Designing a minibinder against a Rhodobacterales DUF3299 domain-containing protein

The starting design is a helical minibinder of 70 residues: SRKARDRYYLMMFLVERGAEIGNEASARRVYGFFRRFRRANPRYAEAVLRFLRRKDPRMYERFMEFAAEE

Its target is a DUF3299 domain-containing protein from Rhodobacterales: MRALPLIALALLSQPAMANPWDLITGITYKETETETSWSVEKTIPEELRAQAGEFTITGFYVPVEAQAQVTQFLLVPDPADCPFCGTNGYGPTLEVQMSRPVPDMAEATEVTVTGTLNFDESPETYRAVFLTEGALVN

Predicted complex (target, then binder):
């Protein structure tokens, strides 16, 4: 009749939360382009906004910096061989800004990163969500 | 289609990040992705170039130089 021990075990085995990539894929974008301007309105799901702060995610490395040490990169949920062909692709994208430089990696290297999840509401950028103070785990 | 739009969003992300980094080597890395993207998505590639030209004219010029090397 020790409900506390049973409750504690259930709390330790908390139900799996939605896949972080499913939350990120829920972001929608509405572009407006004129001859002289470009802007984007972003709709960020409330469930994703609730993840603000400490955040951990596993994804596949997409290189941007061409240096031996990198401080920022993109992560995608799917390491597709051809991101621009057929029905397959990388899926939604997360920008990661590292707290310290890390060695460059091969494209599609699987990594797990923990950091601070942030949102970008600016209509001048496609970035809607990004991780700061990133640190590799495992 | 939705898949083409998702590829367009990825390419827009790549050019924005390349522009923020701002060096030739990173621009060339992003151009490698753009070349693959353009081959399959020529209309969207035009939109990416319009955005890049507005966002970062220097990186746009690097893309044009890289294309001329082909």
């Amino acid at each position: 009749m020790r409900a506390l021990p049973l409750i504690a075990l259930a709390l330790l085995s908390q139900p799996a939360m939605a896949n972080p990539w499913d939350l990120i894929t829920g972001i929608t974008y509405k572009e407006t382009e004129t001859e002289t301007s470009w802007s984007v309105e972003k709709t960020i799901p409330e469930e994703l906004r609730a993840q603000a702060g400490e955040f951990t995610i596993t994804g596949f490395y997409v290189p941007v910096e061409a240096q031996a040490q990198v401080t920022q990169f993109l992560l995608v949920p799917d390491p597709a061989d051809c991101p621009f062909c057929g029905t397959n692709g990388y899926g939604p994208t997360l920008e990661v800004q590292m707290s310290r430089p890390v060695p460059d990696m091969a494209e599609a290297t699987e990594v797990t990163v923990t950091g601070t999840l942030n949102f970008d509401e600016s209509p001048e950028t496609y970035r809607a969500v990004f991780l700061t103070e990133g640190a590799l785990v495992n | 289609s939705r898949k083409a739009r998702d590829r367009y969003y990825l390419m827009m992300f790549l050019v924005e990040r390349g522009a923020e980094i701002g060096n030739e080597a990173s621009a060339r890395r992003v151009y490698g992705f753009f070349r693959r993207f353009r081959r399959a998505n020529p209309r969207y590639a035009e939109a990416v170039l319009r955005f890049l030209r507005r966002k970062d004219p220097r990186m746009y010029e690097r893309f044009m130089e890289f294309a001329a090397e082909e």

The binder's first helix lies across the target's Leu74, Phe84, Thr93 and Tyr126. The second follows the target from Val62 to Ala66 and also reaches Phe84, while the third meets the target's Glu33, Ser37 and Trp38. All structures and changes in binding described here are predictions, not measurements.

1. Binder Arg50, in the third helix, forms a salt bridge with target Glu33. What does Arg50Tyr do? It is predicted to weaken binding greatly, and the starting design is kept. The mutant cannot be placed reliably on the target, so its contacts are unknown. A plausible cause is that neutral tyrosine cannot pair its charge with the glutamate as arginine does.

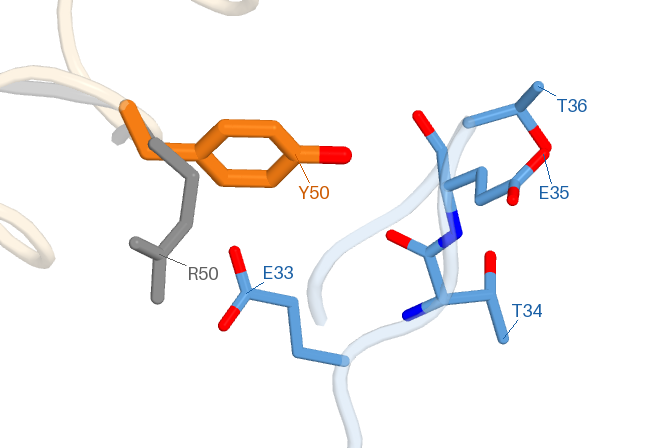
Arg50Tyr laid onto the earlier pose, with the old side chain gray, the new one orange, and target Glu33, Thr34, Glu35 and Thr36 blue. These views use one predicted model apiece and draw its polar contacts as dashes; the discussion ignores those that don't recur across predictions.

2. In the second helix, binder Phe33 rests against target Val62, Pro63, Phe84 and Glu107. How does Phe33Tyr fare? The modelled interface improves, and this mutant becomes the best design so far. The ring stays against Pro63 and Phe84 and gains a hydrogen bond to the Pro63 backbone. The added hydroxyl probably anchors a ring that already fits.

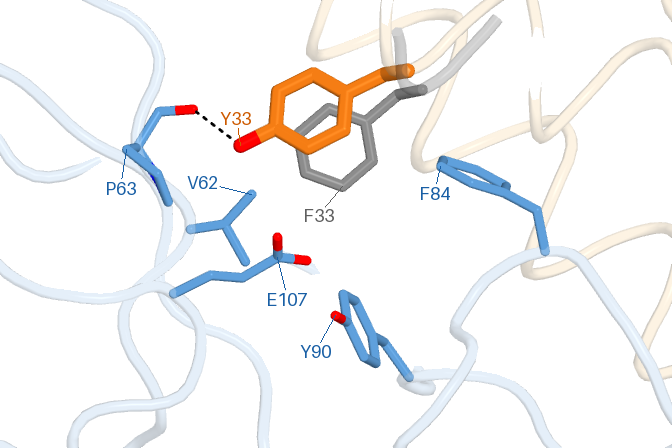
Phe33Tyr among target Val62, Pro63, Phe84, Tyr90 and Glu107.

3. Binder Asn41 sits in a loop and makes no lasting contact with the target. What follows from Asn41Tyr? Predicted binding is essentially unchanged, and the replacement is not kept. The tyrosine reaches target Phe84, but the binder already surrounds that ring, so another neighbor may add little.

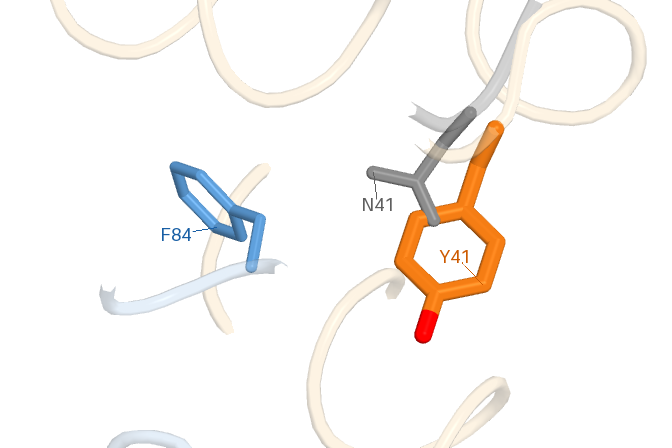
Asn41Tyr beside target Phe84.

4. Binder Arg7, in the first helix, touches target Phe84 and hydrogen-bonds to the Gly86 backbone, while binder Gly32, in the second, has no regular target partner. What happens with Arg7Gln and Gly32Arg together? The mutant underperforms badly in silico and is dropped. Gln7 leaves Phe84 for target Gly89 and Tyr90, and Arg32 finds no partner. Losing arginine's long reach over Phe84 may matter, but the two effects cannot be separated.

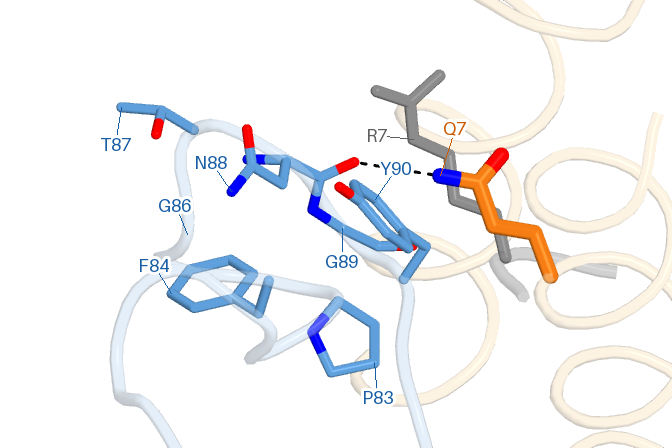
Arg7Gln with the target loop around Phe84, Gly86, Gly89 and Tyr90.

5. Binder Leu14, in the first helix, leans on target Leu74. How does Leu14Tyr compare? The modelled interface deteriorates sharply, so leucine stays. Tyrosine touches target Val62, Pro63, Val64, Leu74 and Phe84 and bonds to the Pro63 backbone. However, binder Arg17 loses its packing against target Leu74 and Glu95, and binder Ile21 leaves target Gln72. The larger ring seems to gain contacts at its neighbors' expense.

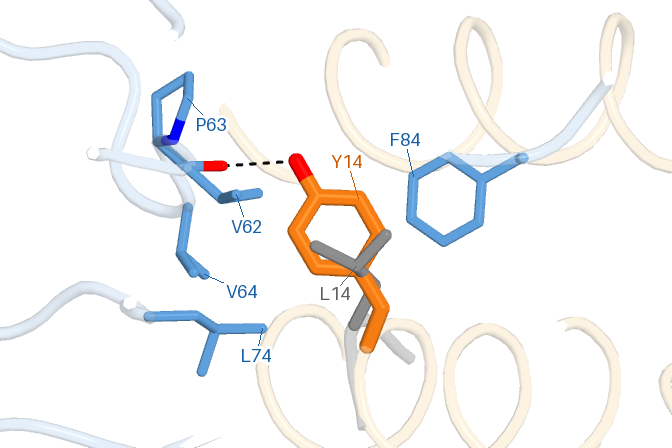
Leu14Tyr among target Val62, Pro63, Val64, Leu74 and Phe84.

6. In the third helix, binder Phe51 lies against target Trp38. What is the effect of Phe51Trp? By the model, this mutant is much less likely to bind, and it is set aside. Trp51 holds no consistent target contact, and binder Phe13 slips off target Thr93 and Tyr126. The bulkier indole probably cannot sit where the phenyl ring does.

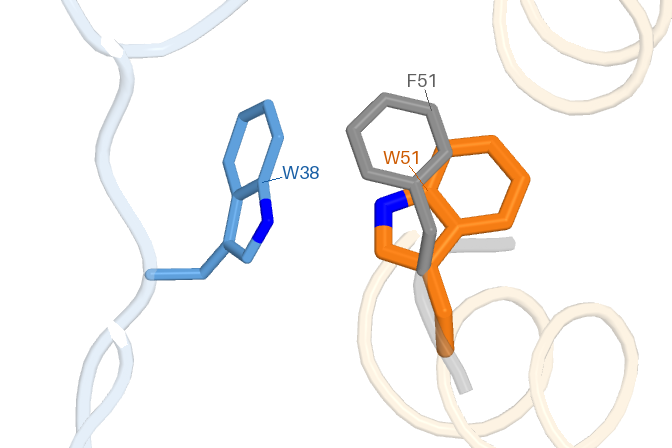
Phe51Trp beside target Trp38.

7. Binder Ser26, in the second helix, hydrogen-bonds to the backbone of target Ala66, and binder Arg50 pairs with target Glu33. What comes of Ser26Asn with Arg50Lys? The pair is predicted to weaken binding severely, and neither is kept. Asn26 preserves the backbone bond, but Lys50 loses the salt bridge, the binder shifts, and its Met12 leaves target Trp38. Positive charge alone may be insufficient at position 50, although either replacement could contribute.

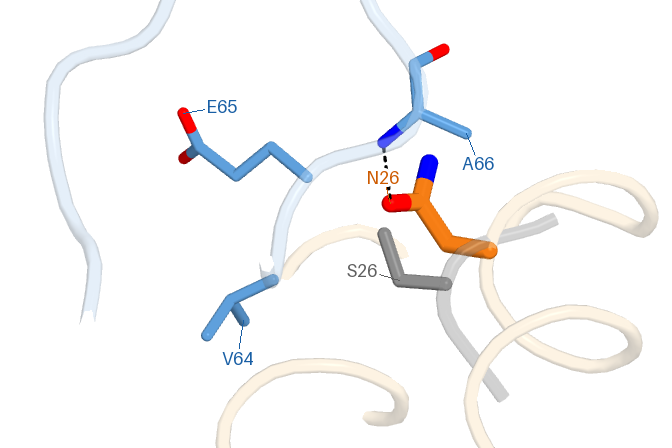
Ser26Asn in the double mutant, with target Val64, Glu65 and Ala66.

8. Binder Leu14 contacts target Leu74, whereas Ala40, in the binder's second helix, has no lasting target contact. How do Leu14Phe and Ala40Leu perform together? They underperform by a wide margin in silico and are discarded. Phe14 touches target Val62, Val64, Leu74 and Phe84, Leu40 stays unengaged, and the first helix loses contacts with target Tyr29, Glu31 and Trp38. The parallel with Leu14Tyr suggests that a ring is too bulky here, though Ala40Leu may share the blame.

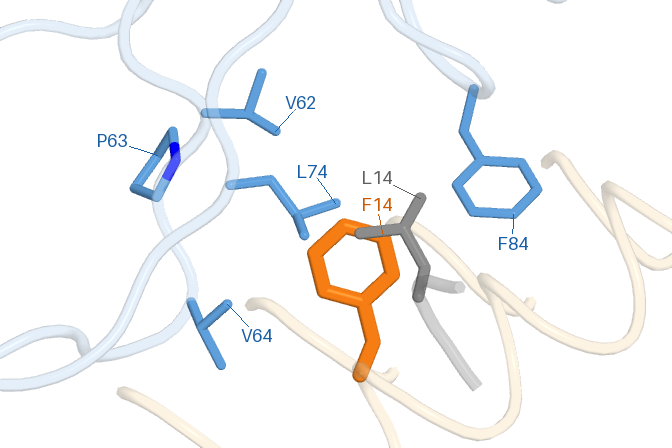
Leu14Phe among target Val62, Pro63, Val64, Leu74 and Phe84.

9. What does Ser26Asn do alone, where the binder's serine bonds to the backbone of target Ala66? The modelled interface deteriorates, and serine is retained. Asparagine keeps that bond and touches target Glu65, but binder Arg17 and Ile21 lose some packing, perhaps because the larger side chain nudges the helices. The decline is smaller than in mutant 7, suggesting that Arg50Lys does additional harm there.

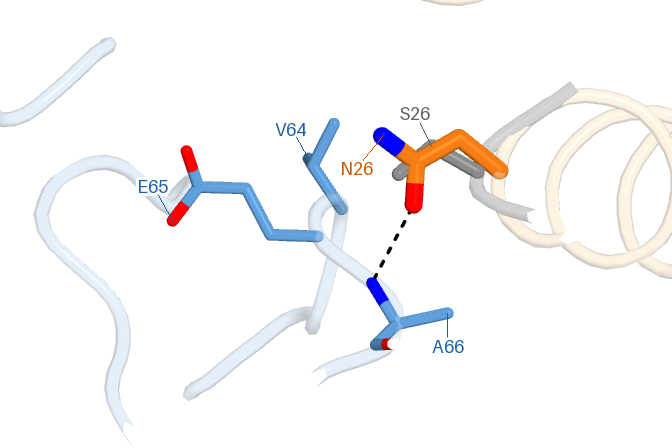
Ser26Asn alone, with target Val64, Glu65 and Ala66.

10. Binder Ile21, in the first helix, nestles against target Val64, Glu65 and Gln72. What results from Ile21Lys? Binding becomes far less likely, by the model, and isoleucine stays. Lysine forms a salt bridge with Glu65 but gives up Val64 and Gln72. The charge pair apparently cannot make up for the fit of a branched, nonpolar side chain.

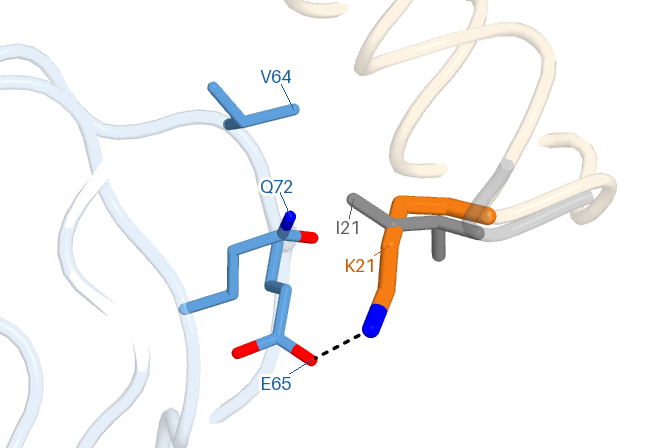
Ile21Lys with target Val64, Glu65 and Gln72.

11. Binder Gly18, in the first helix, only grazes target Val64, and binder Arg54, in the third, hydrogen-bonds to the backbone of target Thr34. How does Gly18Trp with Arg54Ser turn out? The combination is predicted to weaken binding and is not carried forward. Neither new side chain holds on to the target, and binder Arg17 parts from target Val64 and Leu74. The added bulk, the missing arginine or both could be responsible.

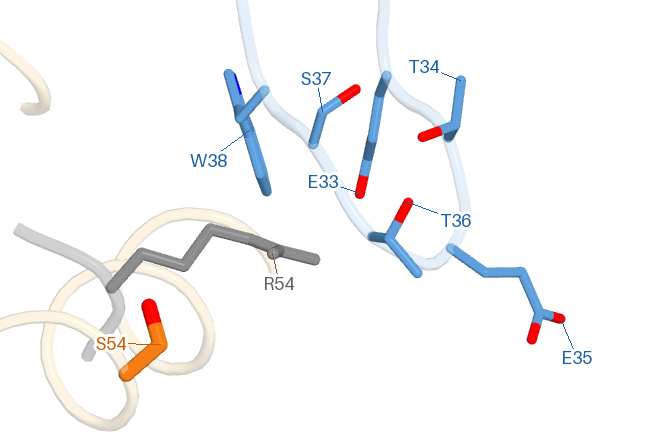
Arg54Ser with the target stretch from Glu33 to Trp38.

12. What happens when Ile21Pro alters the binder residue that meets target Val64, Glu65 and Gln72? In silico the mutant underperforms heavily, and it is rejected. No dependable bound arrangement emerges. Proline lacks the backbone amide hydrogen used in helical bonding, so it may distort the first helix as well as remove isoleucine's packing.

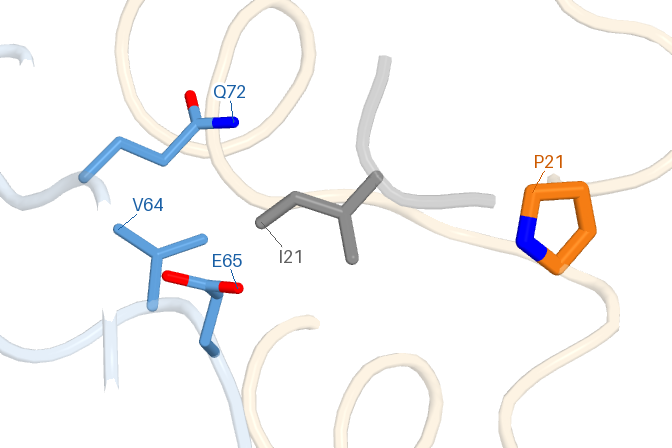
Ile21Pro laid onto the earlier pose, with target Val64, Glu65 and Gln72.

13. Binder Tyr9, in the first helix, sits against target Tyr29 and Tyr126, while binder Ser26 bonds to target Ala66. What do Tyr9Gln and Ser26Thr do together? They are predicted to strengthen binding, and both join Tyr33 in the best design so far. Gln9 hydrogen-bonds to target Thr125 and the backbones of Glu124 and Tyr126, and Thr26 keeps the Ala66 bond. The binder shifts, its Arg5 pairing with target Glu33 and its Met12 leaving target Trp38 and Tyr126. The new polar contacts may explain the gain, but neither replacement can be credited alone.

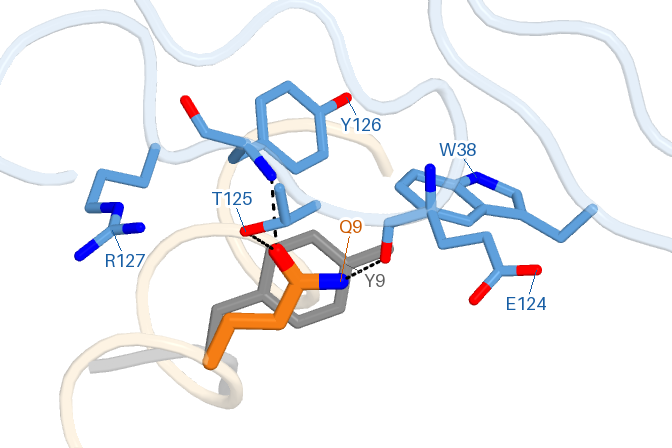
Tyr9Gln, with the old binder laid onto the new pose, near target Trp38 and Glu124 through Arg127.

14. Binder Lys3, early in the first helix, now touches target Gly89 and bonds to the Asn88 backbone. What does Lys3Gln change? The modelled interface is about as good as before, and lysine is kept. Glutamine makes no persistent target contact, which suggests that the lysine's contacts contribute little in this pose.

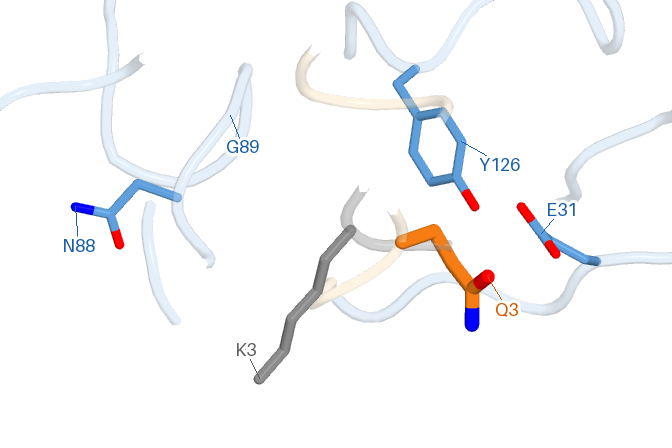
Lys3Gln with target Glu31, Asn88, Gly89 and Tyr126.

15. In the best design so far, Phe13 of the first helix lies on target Leu74 and Glu95. How does Phe13Leu fare? The mutant outperforms that design in silico and takes its place. The binder shifts again, setting Leu13 against target Thr93, Tyr126 and Arg127, the patch Phe13 occupies in the starting design. Binder Tyr8 regains its hydrogen bond to target Glu31, while the salt bridge from binder Arg5 is lost. The smaller side chain may let the helix settle more comfortably.

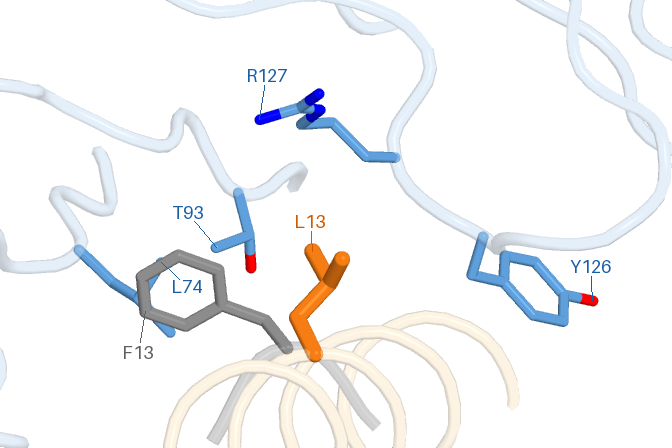
Phe13Leu, with the old binder laid onto the new pose, among target Leu74, Thr93, Tyr126 and Arg127.

16. Binder Arg54 now rests against target Ser37. What is the effect of Arg54Glu? The mutant is less likely to bind, by the model, so arginine remains. Glu54 has no lasting target contact, and the binder moves, breaking the bond between its Tyr8 and target Glu31. A negative charge may be unwelcome near target Glu33 and Glu35, although serine also loses contact here, so arginine's reach could matter as much.

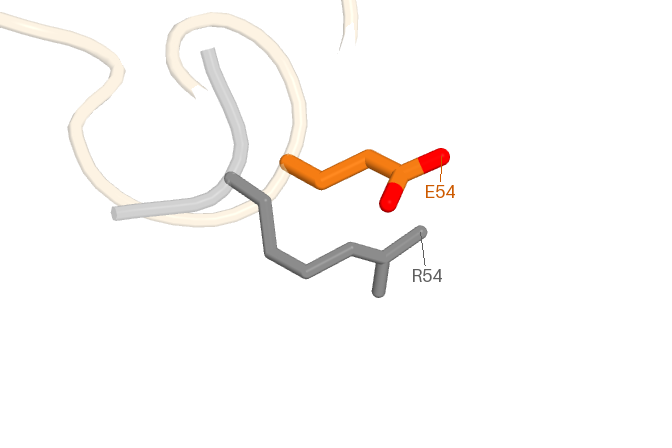
Arg54Glu, with the old binder laid onto the new pose and no target residue near enough to draw.

The best design overall is mutant 15, which carries Tyr9Gln, Phe13Leu, Ser26Thr and Phe33Tyr. Its interface is modelled with confidence, and it far outperforms the starting design in silico.

Its sequence is: SRKARDRYQLMMLLVERGAEIGNEATARRVYGYFRRFRRANPRYAEAVLRFLRRKDPRMYERFMEFAAEE

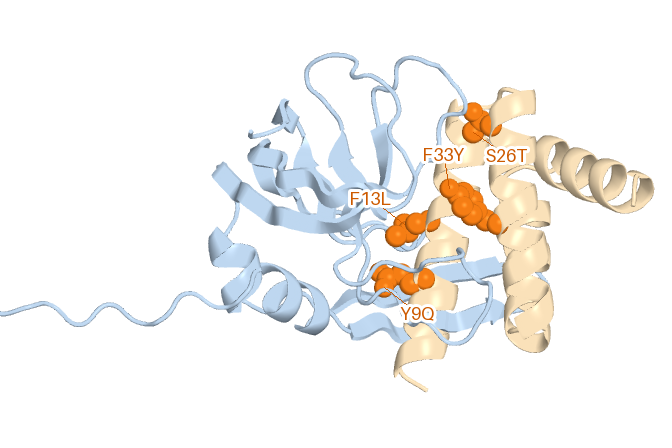
The final complex, with the target pale blue, the binder pale orange and the side chains that differ from the start as orange spheres.

The predictions favor a first helix with a nonpolar face of moderately sized side chains. Binder Leu10, Met11 and Leu14 cover target Phe84, binder Met12 and Leu13 meet target Tyr126, and binder Ile21 fits against target Val64 and Gln72. Polar residues border this face: binder Arg7 grips the target loop beyond Phe84, while binder Tyr8, Gln9, Glu16 and Arg17 pair with target Glu31, Tyr29, Thr125 and Glu95, respectively.

In the binder's second helix, the predictions favor a small hydroxyl-bearing residue at 26 and tyrosine at 33, both bonding to target backbone. The evidence for Thr26 over serine, and for Gln9 over tyrosine, comes only from the two together. In the third helix, the preferred residues are Arg50 for target Glu33, Phe51 for target Trp38 and Arg54 beside target Ser37.

By the model, the binder replacements to avoid are aromatic rings at 14, lysine or proline at 21, asparagine at 26, tyrosine and probably lysine at 50, tryptophan at 51 and glutamate at 54. Extra contacts from a larger side chain are not favored when its neighbors lose their own hold on the target.